# Designing an antibody Fv against FliT

The target is the flagellar protein FliT from Cyanophyceae, possibly just one domain of it.

Target sequence: MLTSAQTSQLQHCLELARDITQHQEAIAQFTHLRDAIVQDEAAKTLIDGIWAEVLAARRSAAFWQQLSDVEKDVSERLAQNHVQLQQNYLRLMQEM

Starting Fv, numbered sequentially along each chain: VH: EVQLVESGGGLVQPGGSLRLSCAASGYTFSDYFDHWVRQAPGKGLEWIGGIVPVRGRTIFSPKFKGRFTISADTSKNTAYLQMNSLRAEDTAVYYCARLIPDIYIQYWGQGTLVTVSS VL: DIQMTQSPSSLSASVGDRVTITCRASSSVSYNLVHWYQQKPGKAPKLLIYSNSFLQSGVPSRFSGSRSGTDFTLTISSLQPEDFATYYCQQGNLRSTFGQGTKVEIK

Modelled complex:
């Protein structure tokens, strides 16, 4: 059963994991928590493997979010260019 | 575990064209991003652009849009950099790199030299 | 477009010295992340640190990275003979920019 302090430290680890710039600290904090709870070396290895996968999944999600953000920005610029082109065309039509 | 080999570099005259290849071998991840970086002699690194080959999506630095295009052939595990209307300032070593987002590892080729000179 | 101003452009140091290299972003960077590379003559760049502070596998622990606002720092706590190289920062993964480089030379 986790103590209140250990539960708070776990929540802190989970918050660090959500920010890929904090993953080195997430590893350090989790290792500290793990050592306080787990004594069996095989169990430590298993838990570290799972934690590494959690962090890797967060990094992968961040990369694909970055790609999605670039795609959105390109789409917004294309839409703005289209509006400008339409306005230029309408101006030319009025001048003829 | 992944190896990248660039090829296609060499001497070319101004105004010419060249296609660089980046052939990958070893383990192939399901999601990856291939990109190109160049380095003029005695100068720093300059990011050109990249491709997500599985999705066919290309992204360019604004500086290179128009003259350079990036493509990939997933069946050959190869990315390409097509360079047109080459100028003397395009003389550089061209590196390809593969980023694996899942594990955040980058693999780099050894580079291929492109020299644009009369 | 984010500019990365890297300083110093070169430095001379002795084995055992603490070395600090800084990159400053021209404005707030998307995702507030920078990668650090080492490059030796005639070789491809080698990734040392990604996402500001995460040390790559196989990279010695004497390398560390940190951030304060728009300033990003690479520190080598005790310089070794194999650390004489040129170092680059890189902003982001997509549409990225590199710093100008810092050459670390033996004194």
């Amino acid at each position: 059963m986790l103590t209140s302090a250990q539960t708070s430290q776990l929540q802190h680890c989970l918050e660090l994991a959500r920010d890929i710039t904090q993953h080195q600290e997430a590893i350090a904090q989790f290792t500290h928590l793990r050592d306080a709870i787990v004594q069996d070396e095989a169990a430590k290895t298993l838990i570290d493997g799972i934690w590494a996968e959690v962090l890797a999944a967060r990094r992968s999600a961040a990369f694909w979010q970055q790609l999605s953000d670039v795609e959105k920005d390109v789409s917004e610029r294309l839409a703005q260019n289209h509006v400008q082109l339409q306005q230029n065309y309408l101006r030319l039509m009025q001048e003829m | 575990e992944v190896q990248l080999v660039e090829s296609g570099g060499g001497l070319v005259q101004p105004g010419g064209s060249l296609r660089l290849s980046c052939a990958a071998s070893g383990y192939t991840f399901s999601d990856y991003f291939d990109h190109w970086v160049r380095q003029a002699p005695g100068k720093g690194l300059e990011w050109i652009g990249g491709i997500v080959p599985v999705r066919g999506r290309t992204i360019f630095s604004p500086k290179f849009k128009g003259r350079f295009t990036i493509s990939a052939d997933t069946s050959k595990n190869t990315a390409y950099l097509q360079m047109n209307s080459l100028r003397a300032e395009d003389t550089a070593v061209y590196y390809c790199a593969r980023l694996i987002p899942d594990i955040y590892i980058q693999y780099w080729g050894q580079g291929t030299l492109v020299t644009v000179s009369s | 477009d984010i500019q990365m101003t890297q300083s110093p452009s070169s430095l001379s140091a002795s084995v055992g010295d603490r070395v600090t290299i800084t990159c400053r972003a021209s404005s707030s960077v998307s995702y507030n992340l920078v990668h650090w590379y080492q490059q030796k003559p005639g070789k491809a760049p080698k990734l040392l640190i990604y996402s500001n502070s995460f040390l790559q596998s196989g990279v010695p622990s004497r390398f560390s990275g940190s951030r304060s606002g728009t300033d990003f720092t690479l520190t080598i706590s005790s310089l070794q003979p194999e650390d004489f190289a040129t170092y680059y920062c890189q902003q982001g993964n997509l549409r990225s920019t590199f710093g100008q480089g810092t050459k670390v030379e033996i004194k």

Every structure here is a prediction, and every verdict on binding is computed from those structures, not measured.

## The CDR2 loops and their neighbors

What does light-chain p.Asn52Tyr/p.Asn93Tyr do to the starting design, our first template? Computed binding goes down. In the template, Asn52 grazes target Thr21 and Asn93 rests against target Phe63. Two bulky rings may crowd these sites, but the candidate cannot be placed reliably on the target, so that remains a guess.

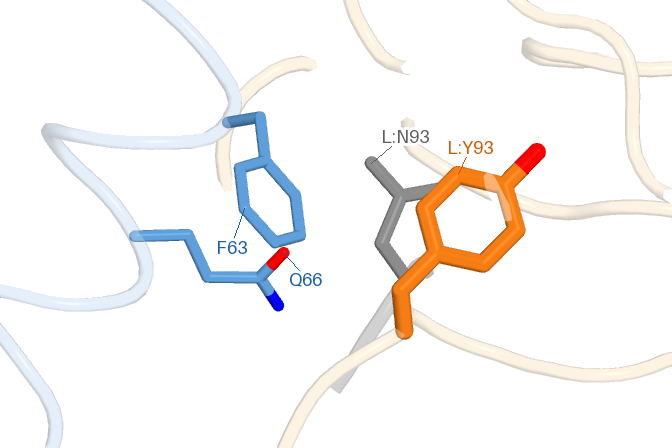
Light-chain p.Asn93Tyr with target Phe63 and Gln66, showing the old side chain in gray, the new in orange and the target's residues in blue. The close-ups each come from a single predicted structure, whose polar contacts are dashed; some don't hold up in repeat predictions, and the text doesn't count them.

How does heavy-chain p.Val52Pro fare with light-chain p.Tyr50Trp? The calculation disfavors the pair. Val52 lies against target Trp64, while the framework residue Tyr50 just reaches target Arg59. Proline restricts the backbone and tryptophan needs more room, but without a dependable model of the complex, neither can be blamed.

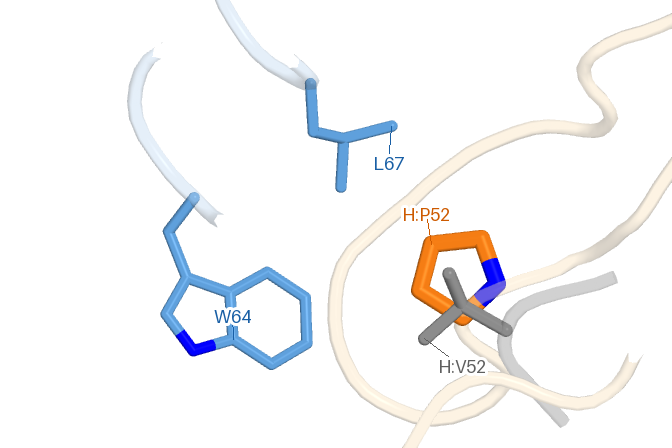
Heavy-chain p.Val52Pro with target Trp64 and Leu67.

What about heavy-chain p.Arg55Ser/p.Asp102Leu with light-chain p.Asn93Ile? Predicted affinity holds about level, and the template stays. Ser55 and Ile93 give up their predecessors' packing on target Trp64 and Phe63, respectively. Leu102 cannot keep the hydrogen bond to target Ser60 and only skims that region. Heavy-chain Pro101 now packs against Ser60, which may partly compensate.

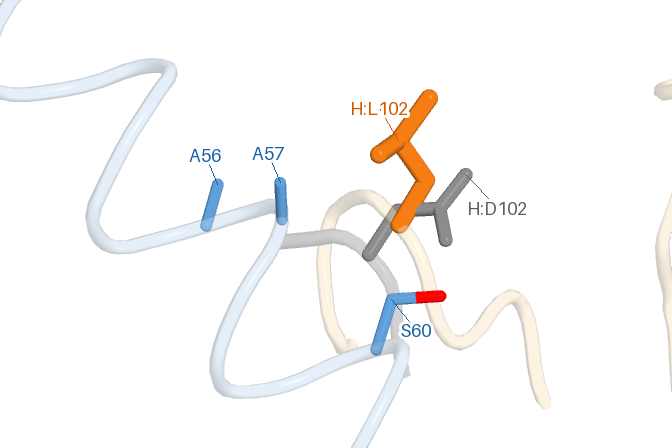
Heavy-chain p.Asp102Leu with target Ala56, Ala57 and Ser60.

Where does heavy-chain p.Val52Tyr/p.Ile59Val with light-chain p.Tyr50Arg lead? Computed binding drops sharply. Val52 and Ile59 provide nonpolar contacts with target Trp64 and Leu67. The candidate enlarges one, shortens the other and adds a positive charge at a position near target Arg59. Any of these could hurt, and the pose is too uncertain to tell which does.

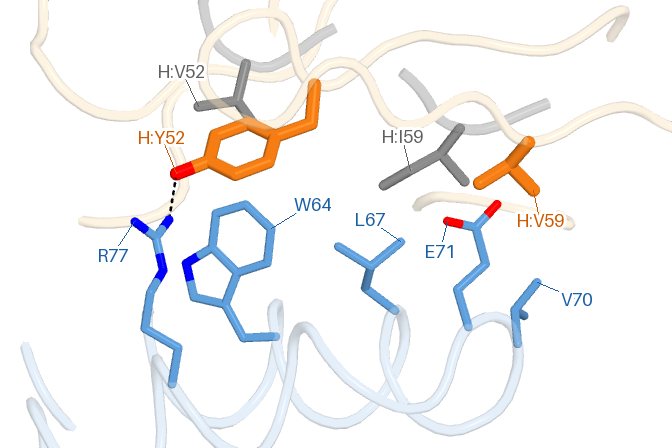
Heavy-chain p.Val52Tyr/p.Ile59Val with target Trp64, Leu67, Val70, Glu71 and Arg77.

Now suppose we combine heavy-chain p.Pro101Arg with light-chain p.Tyr50Phe/p.Asn52Glu? This candidate comes out behind in the prediction, with no trustworthy pose. Pro101, in CDR-H3, sits against target Phe63 and Trp64, a spot that may not suit a long, charged side chain. The light-chain replacements, at positions lightly touching target Arg59 and Thr21, could also contribute.

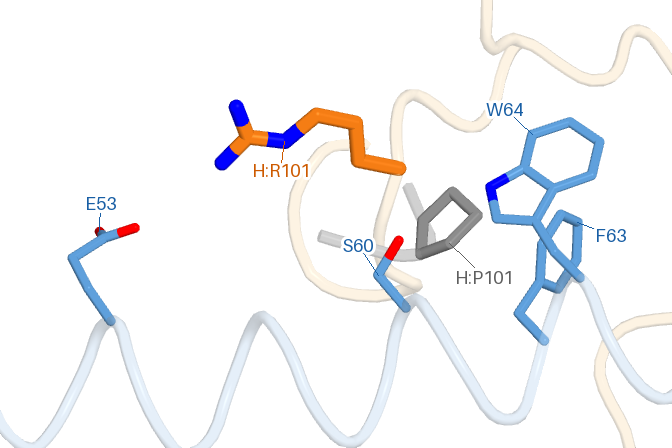
Heavy-chain p.Pro101Arg with target Glu53, Ser60, Phe63 and Trp64.

## The light-chain side of the interface

What follows from light-chain p.Tyr31Asp/p.Phe54Leu? The calculation shows no clear preference, so the template is unchanged. Tyr31 packs against target Gln66 and hydrogen-bonds to Asp69, whereas Asp31 merely brushes target Thr21. Leu54 keeps the contact with target His23 and trades Ile27 for Gln24 and Arg59. Either both replacements matter little or their effects cancel.

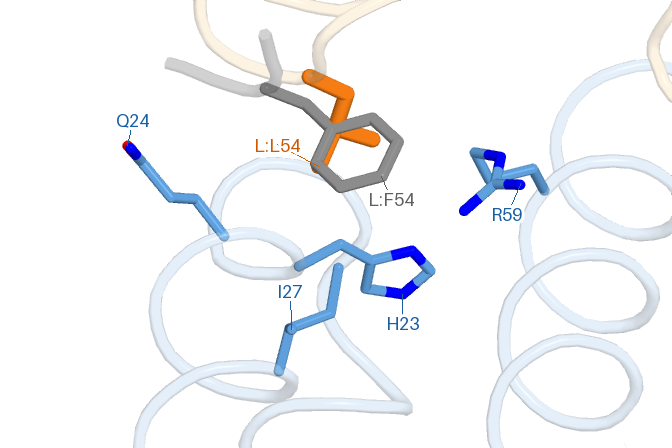
Light-chain p.Phe54Leu with target His23, Gln24, Ile27 and Arg59.

What happens with heavy-chain p.Tyr104Pro and light-chain p.Leu33Gly/p.Arg95Val? Computed binding scarcely moves, and the candidate is set aside. Pro104 gains packing on target Arg59, while Gly33 loses most of leucine's contact with target Ile20 and Thr21. Val95 meets target Val70, giving up a salt bridge to Asp73 but also removing a like charge near Arg77. The gains and losses plausibly balance.

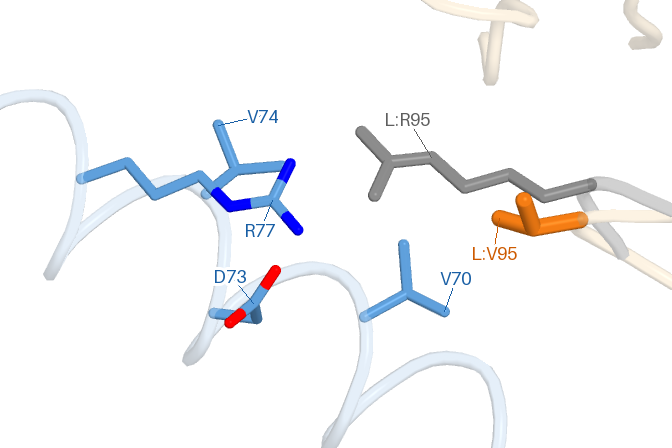
Light-chain p.Arg95Val with target Val70, Asp73, Val74 and Arg77.

And heavy-chain p.Ile59Pro with light-chain p.Tyr31Phe? Predicted affinity falls, and the model settles on no reliable arrangement. Phe31 lacks the hydroxyl that can bond to target Asp69, although the earlier Asp31 candidate lost that bond without a net cost. Proline at the position contacting target Leu67 may therefore be the likelier cause, but it is never tried alone.

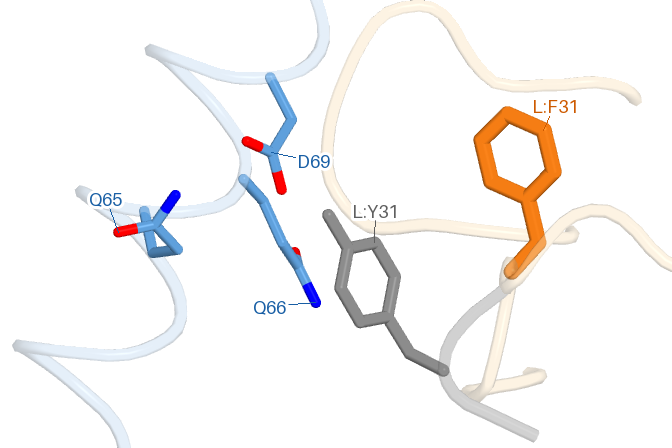
Light-chain p.Tyr31Phe with target Gln65, Gln66 and Asp69.

## Along the target helix from Arg59 to Glu71

What does heavy-chain p.Leu99Gln do by itself? Computed binding goes up, and this candidate becomes the template. Glutamine packs against target Phe63 as leucine did, but contacts shift elsewhere. Heavy-chain Arg55 leaves target Trp64 for a salt bridge with Glu71, and heavy-chain Asp102 forms another with target Arg59. Heavy-chain Val52 takes over target Leu67 from Ile59. The benefit may come from this reseating, which pairs opposite charges on both sides of the hydrophobic patch.

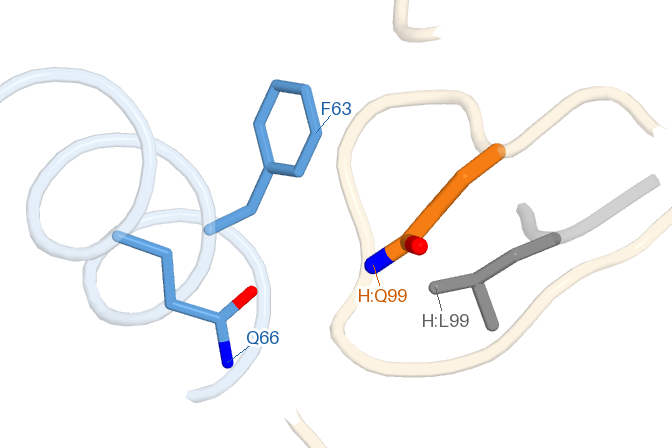
Heavy-chain p.Leu99Gln with target Phe63 and Gln66.

How does heavy-chain p.Arg57Thr with light-chain p.Phe54Leu/p.Gly92Leu compare? It comes out ahead in the prediction, and all three replacements enter the template. Arg57 by now only grazes target Val74, whereas the short Thr57 hydrogen-bonds to target Glu71. Leu54 keeps target His23 and exchanges Ile27 for Gln24. Position 92 has no persistent target contact before or after. The hydrogen bond is an appealing explanation, but the credit belongs to the set.

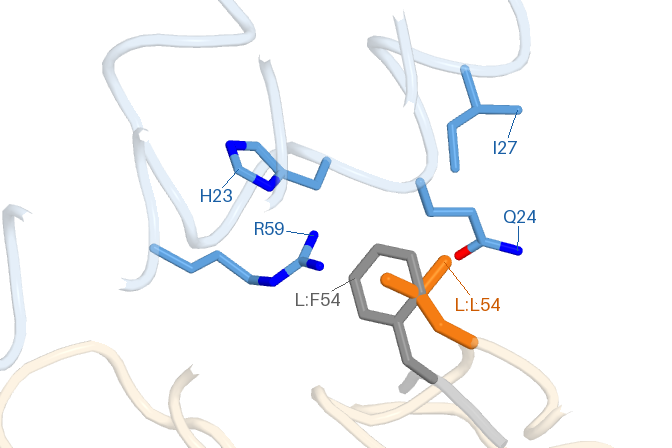
Light-chain p.Phe54Leu with target His23, Gln24, Ile27 and Arg59.

What if we next make heavy-chain p.Thr57Asp? Predicted affinity stays much the same, and Thr57 is retained. The hydrogen bond to target Glu71 gives way to two neighboring negative charges, which should repel. However, the pose shifts: heavy-chain Pro101 and Ile103 pick up target Phe63 and Ile20, while other packing is lost. Either the rearrangement compensates or that hydrogen bond is not essential.

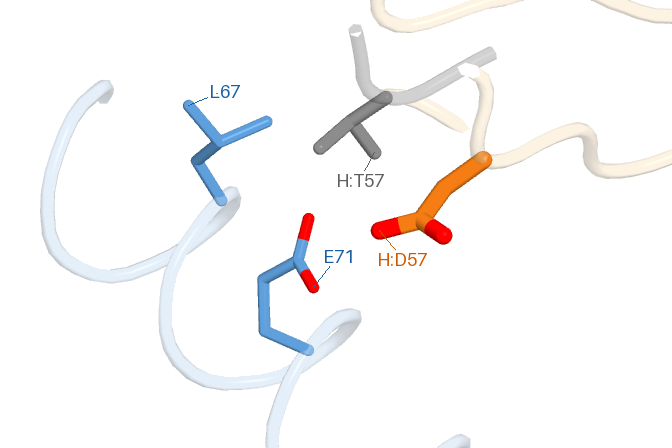
Heavy-chain p.Thr57Asp with target Leu67 and Glu71.

What is the effect of heavy-chain p.Ile103Glu? Computed binding goes down. Ile103 packs against target Arg59 and Phe63. Glutamate keeps the Arg59 contact and adds a salt bridge to it, but loses Phe63. Heavy-chain Gln99 also leaves Phe63, and heavy-chain Asp102 no longer packs on Arg59. The new charge pair apparently cannot repay the lost packing and the cost of stripping water from a carboxylate.

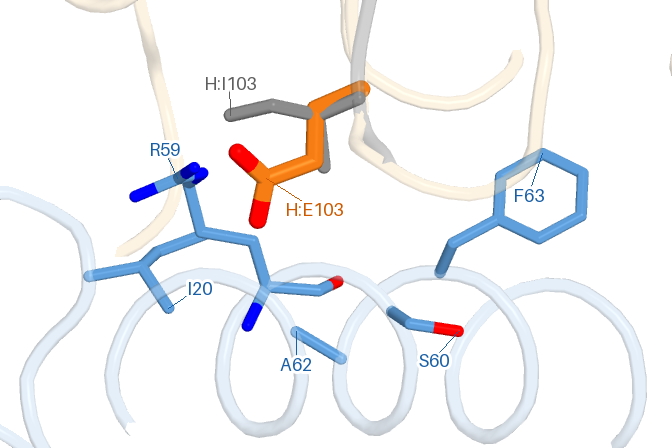
Heavy-chain p.Ile103Glu with target Ile20, Arg59, Ser60, Ala62 and Phe63.

How does the calculation treat heavy-chain p.Gln99His? It disfavors the replacement. Histidine still lies against target Phe63, so the contacts do not explain the decline. Leucine, glutamine and histidine all reach that ring, which suggests that glutamine's advantage lies in a finer match of shape and polarity.

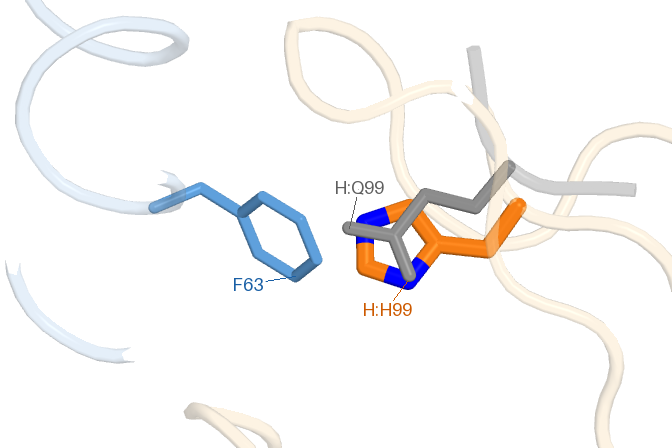
Heavy-chain p.Gln99His with target Phe63.

## The Phe63 patch and the His23 flank

What comes of heavy-chain p.Ile59Met with light-chain p.Leu94Phe? The prediction is roughly a tie, and the template stands. Met59 reaches target Val70, where Ile59 had no lasting target contact. Phe94 keeps leucine's contacts with target Phe63, Gln66 and Leu67 but lets go of Val70. Nonpolar packing seems to be redistributed with little net gain.

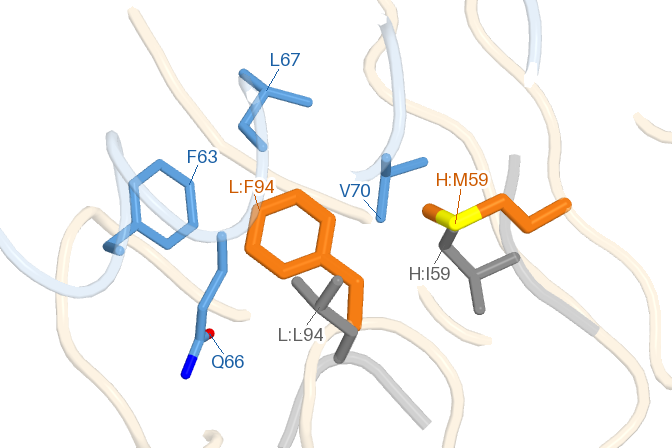
Light-chain p.Leu94Phe and heavy-chain p.Ile59Met with target Phe63, Gln66, Leu67 and Val70.

And what of light-chain p.Leu54Arg alone? Predicted affinity falls. Leu54 nestles against target His23 and Gln24, while arginine abandons both for Ile27 and makes no salt bridge. Since phenylalanine and leucine both maintain the His23 contact, this site probably prefers an uncharged, hydrophobic partner.

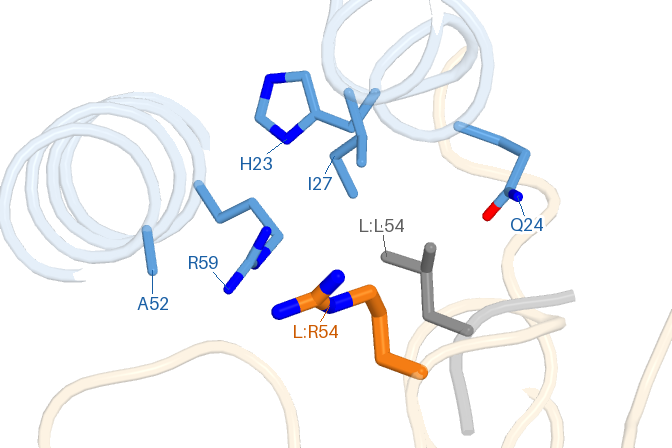
Light-chain p.Leu54Arg with target His23, Gln24, Ile27, Ala52 and Arg59.

Where does heavy-chain p.Phe33Tyr with light-chain p.Asn32Leu leave us? The calculation favors it, and both replacements are kept. Tyr33 packs against target Phe63 as phenylalanine did, and position 32 stays clear of the target. Heavy-chain Arg55 and Pro101 gain contact with target Trp64, and heavy-chain Thr57 with Leu67, while heavy-chain Val52 and light-chain Tyr31 lose some packing. The effect looks indirect and cannot be assigned to either replacement.

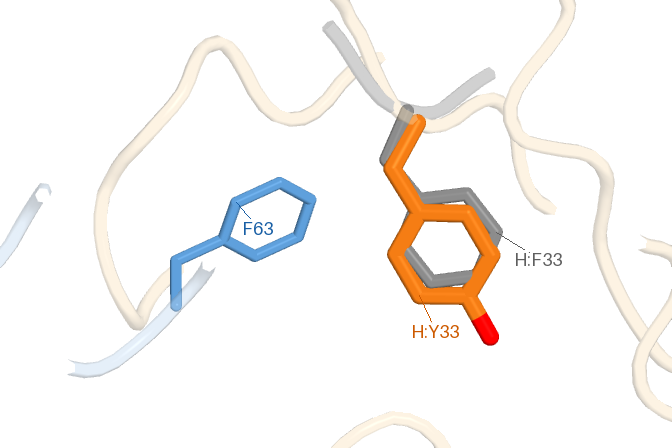
Heavy-chain p.Phe33Tyr with target Phe63.

## The whole interface

This last candidate is the best overall, carrying heavy-chain p.Phe33Tyr/p.Arg57Thr/p.Leu99Gln and light-chain p.Asn32Leu/p.Phe54Leu/p.Gly92Leu. Its predicted binding is far better than the starting design's, although confidence in the modelled interface is only moderate.

Final sequence: VH: EVQLVESGGGLVQPGGSLRLSCAASGYTFSDYYDHWVRQAPGKGLEWIGGIVPVRGTTIFSPKFKGRFTISADTSKNTAYLQMNSLRAEDTAVYYCARQIPDIYIQYWGQGTLVTVSS VL: DIQMTQSPSSLSASVGDRVTITCRASSSVSYLLVHWYQQKPGKAPKLLIYSNSLLQSGVPSRFSGSRSGTDFTLTISSLQPEDFATYYCQQLNLRSTFGQGTKVEIK

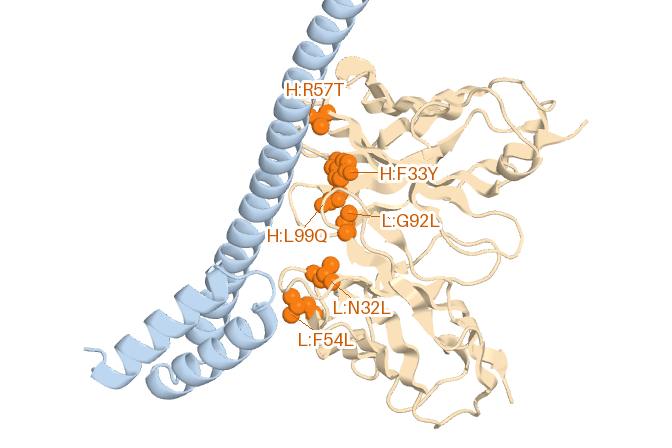
The final complex, with the target in pale blue, the binder in pale orange and side chains that differ from the start as orange spheres.

The predictions favor close, largely nonpolar packing over target Phe63, Trp64 and Leu67. Phe63 is covered by an aromatic ring at heavy-chain 33, glutamine at heavy-chain 99, proline at heavy-chain 101 and a hydrophobic residue at light-chain 94. Heavy-chain Asp31, Arg55 and Pro101 meet Trp64, and heavy-chain Val52 helps cover Leu67.

Around that core, the favored designs pair heavy-chain Asp102 with target Arg59, and heavy-chain Arg55 and Thr57 with target Glu71, though some candidates replace these residues without a net predicted loss. Hydrophobic side chains suit the flank: heavy-chain Ile103 and light-chain Leu33 at target Ile20, and light-chain Leu54 at target His23 and Gln24, where light-chain Ser53 adds a hydrogen bond to Gln24.

The clearest things to avoid are glutamate at heavy-chain 103, histidine at heavy-chain 99 and arginine at light-chain 54, each of which lowers computed binding alone. Replacements at heavy-chain 52 and 101 and light-chain 50 and 52 also call for caution, though they are tried only in combinations. On this surface, the predictions favor adding charge pairs only where the hydrophobic packing is preserved.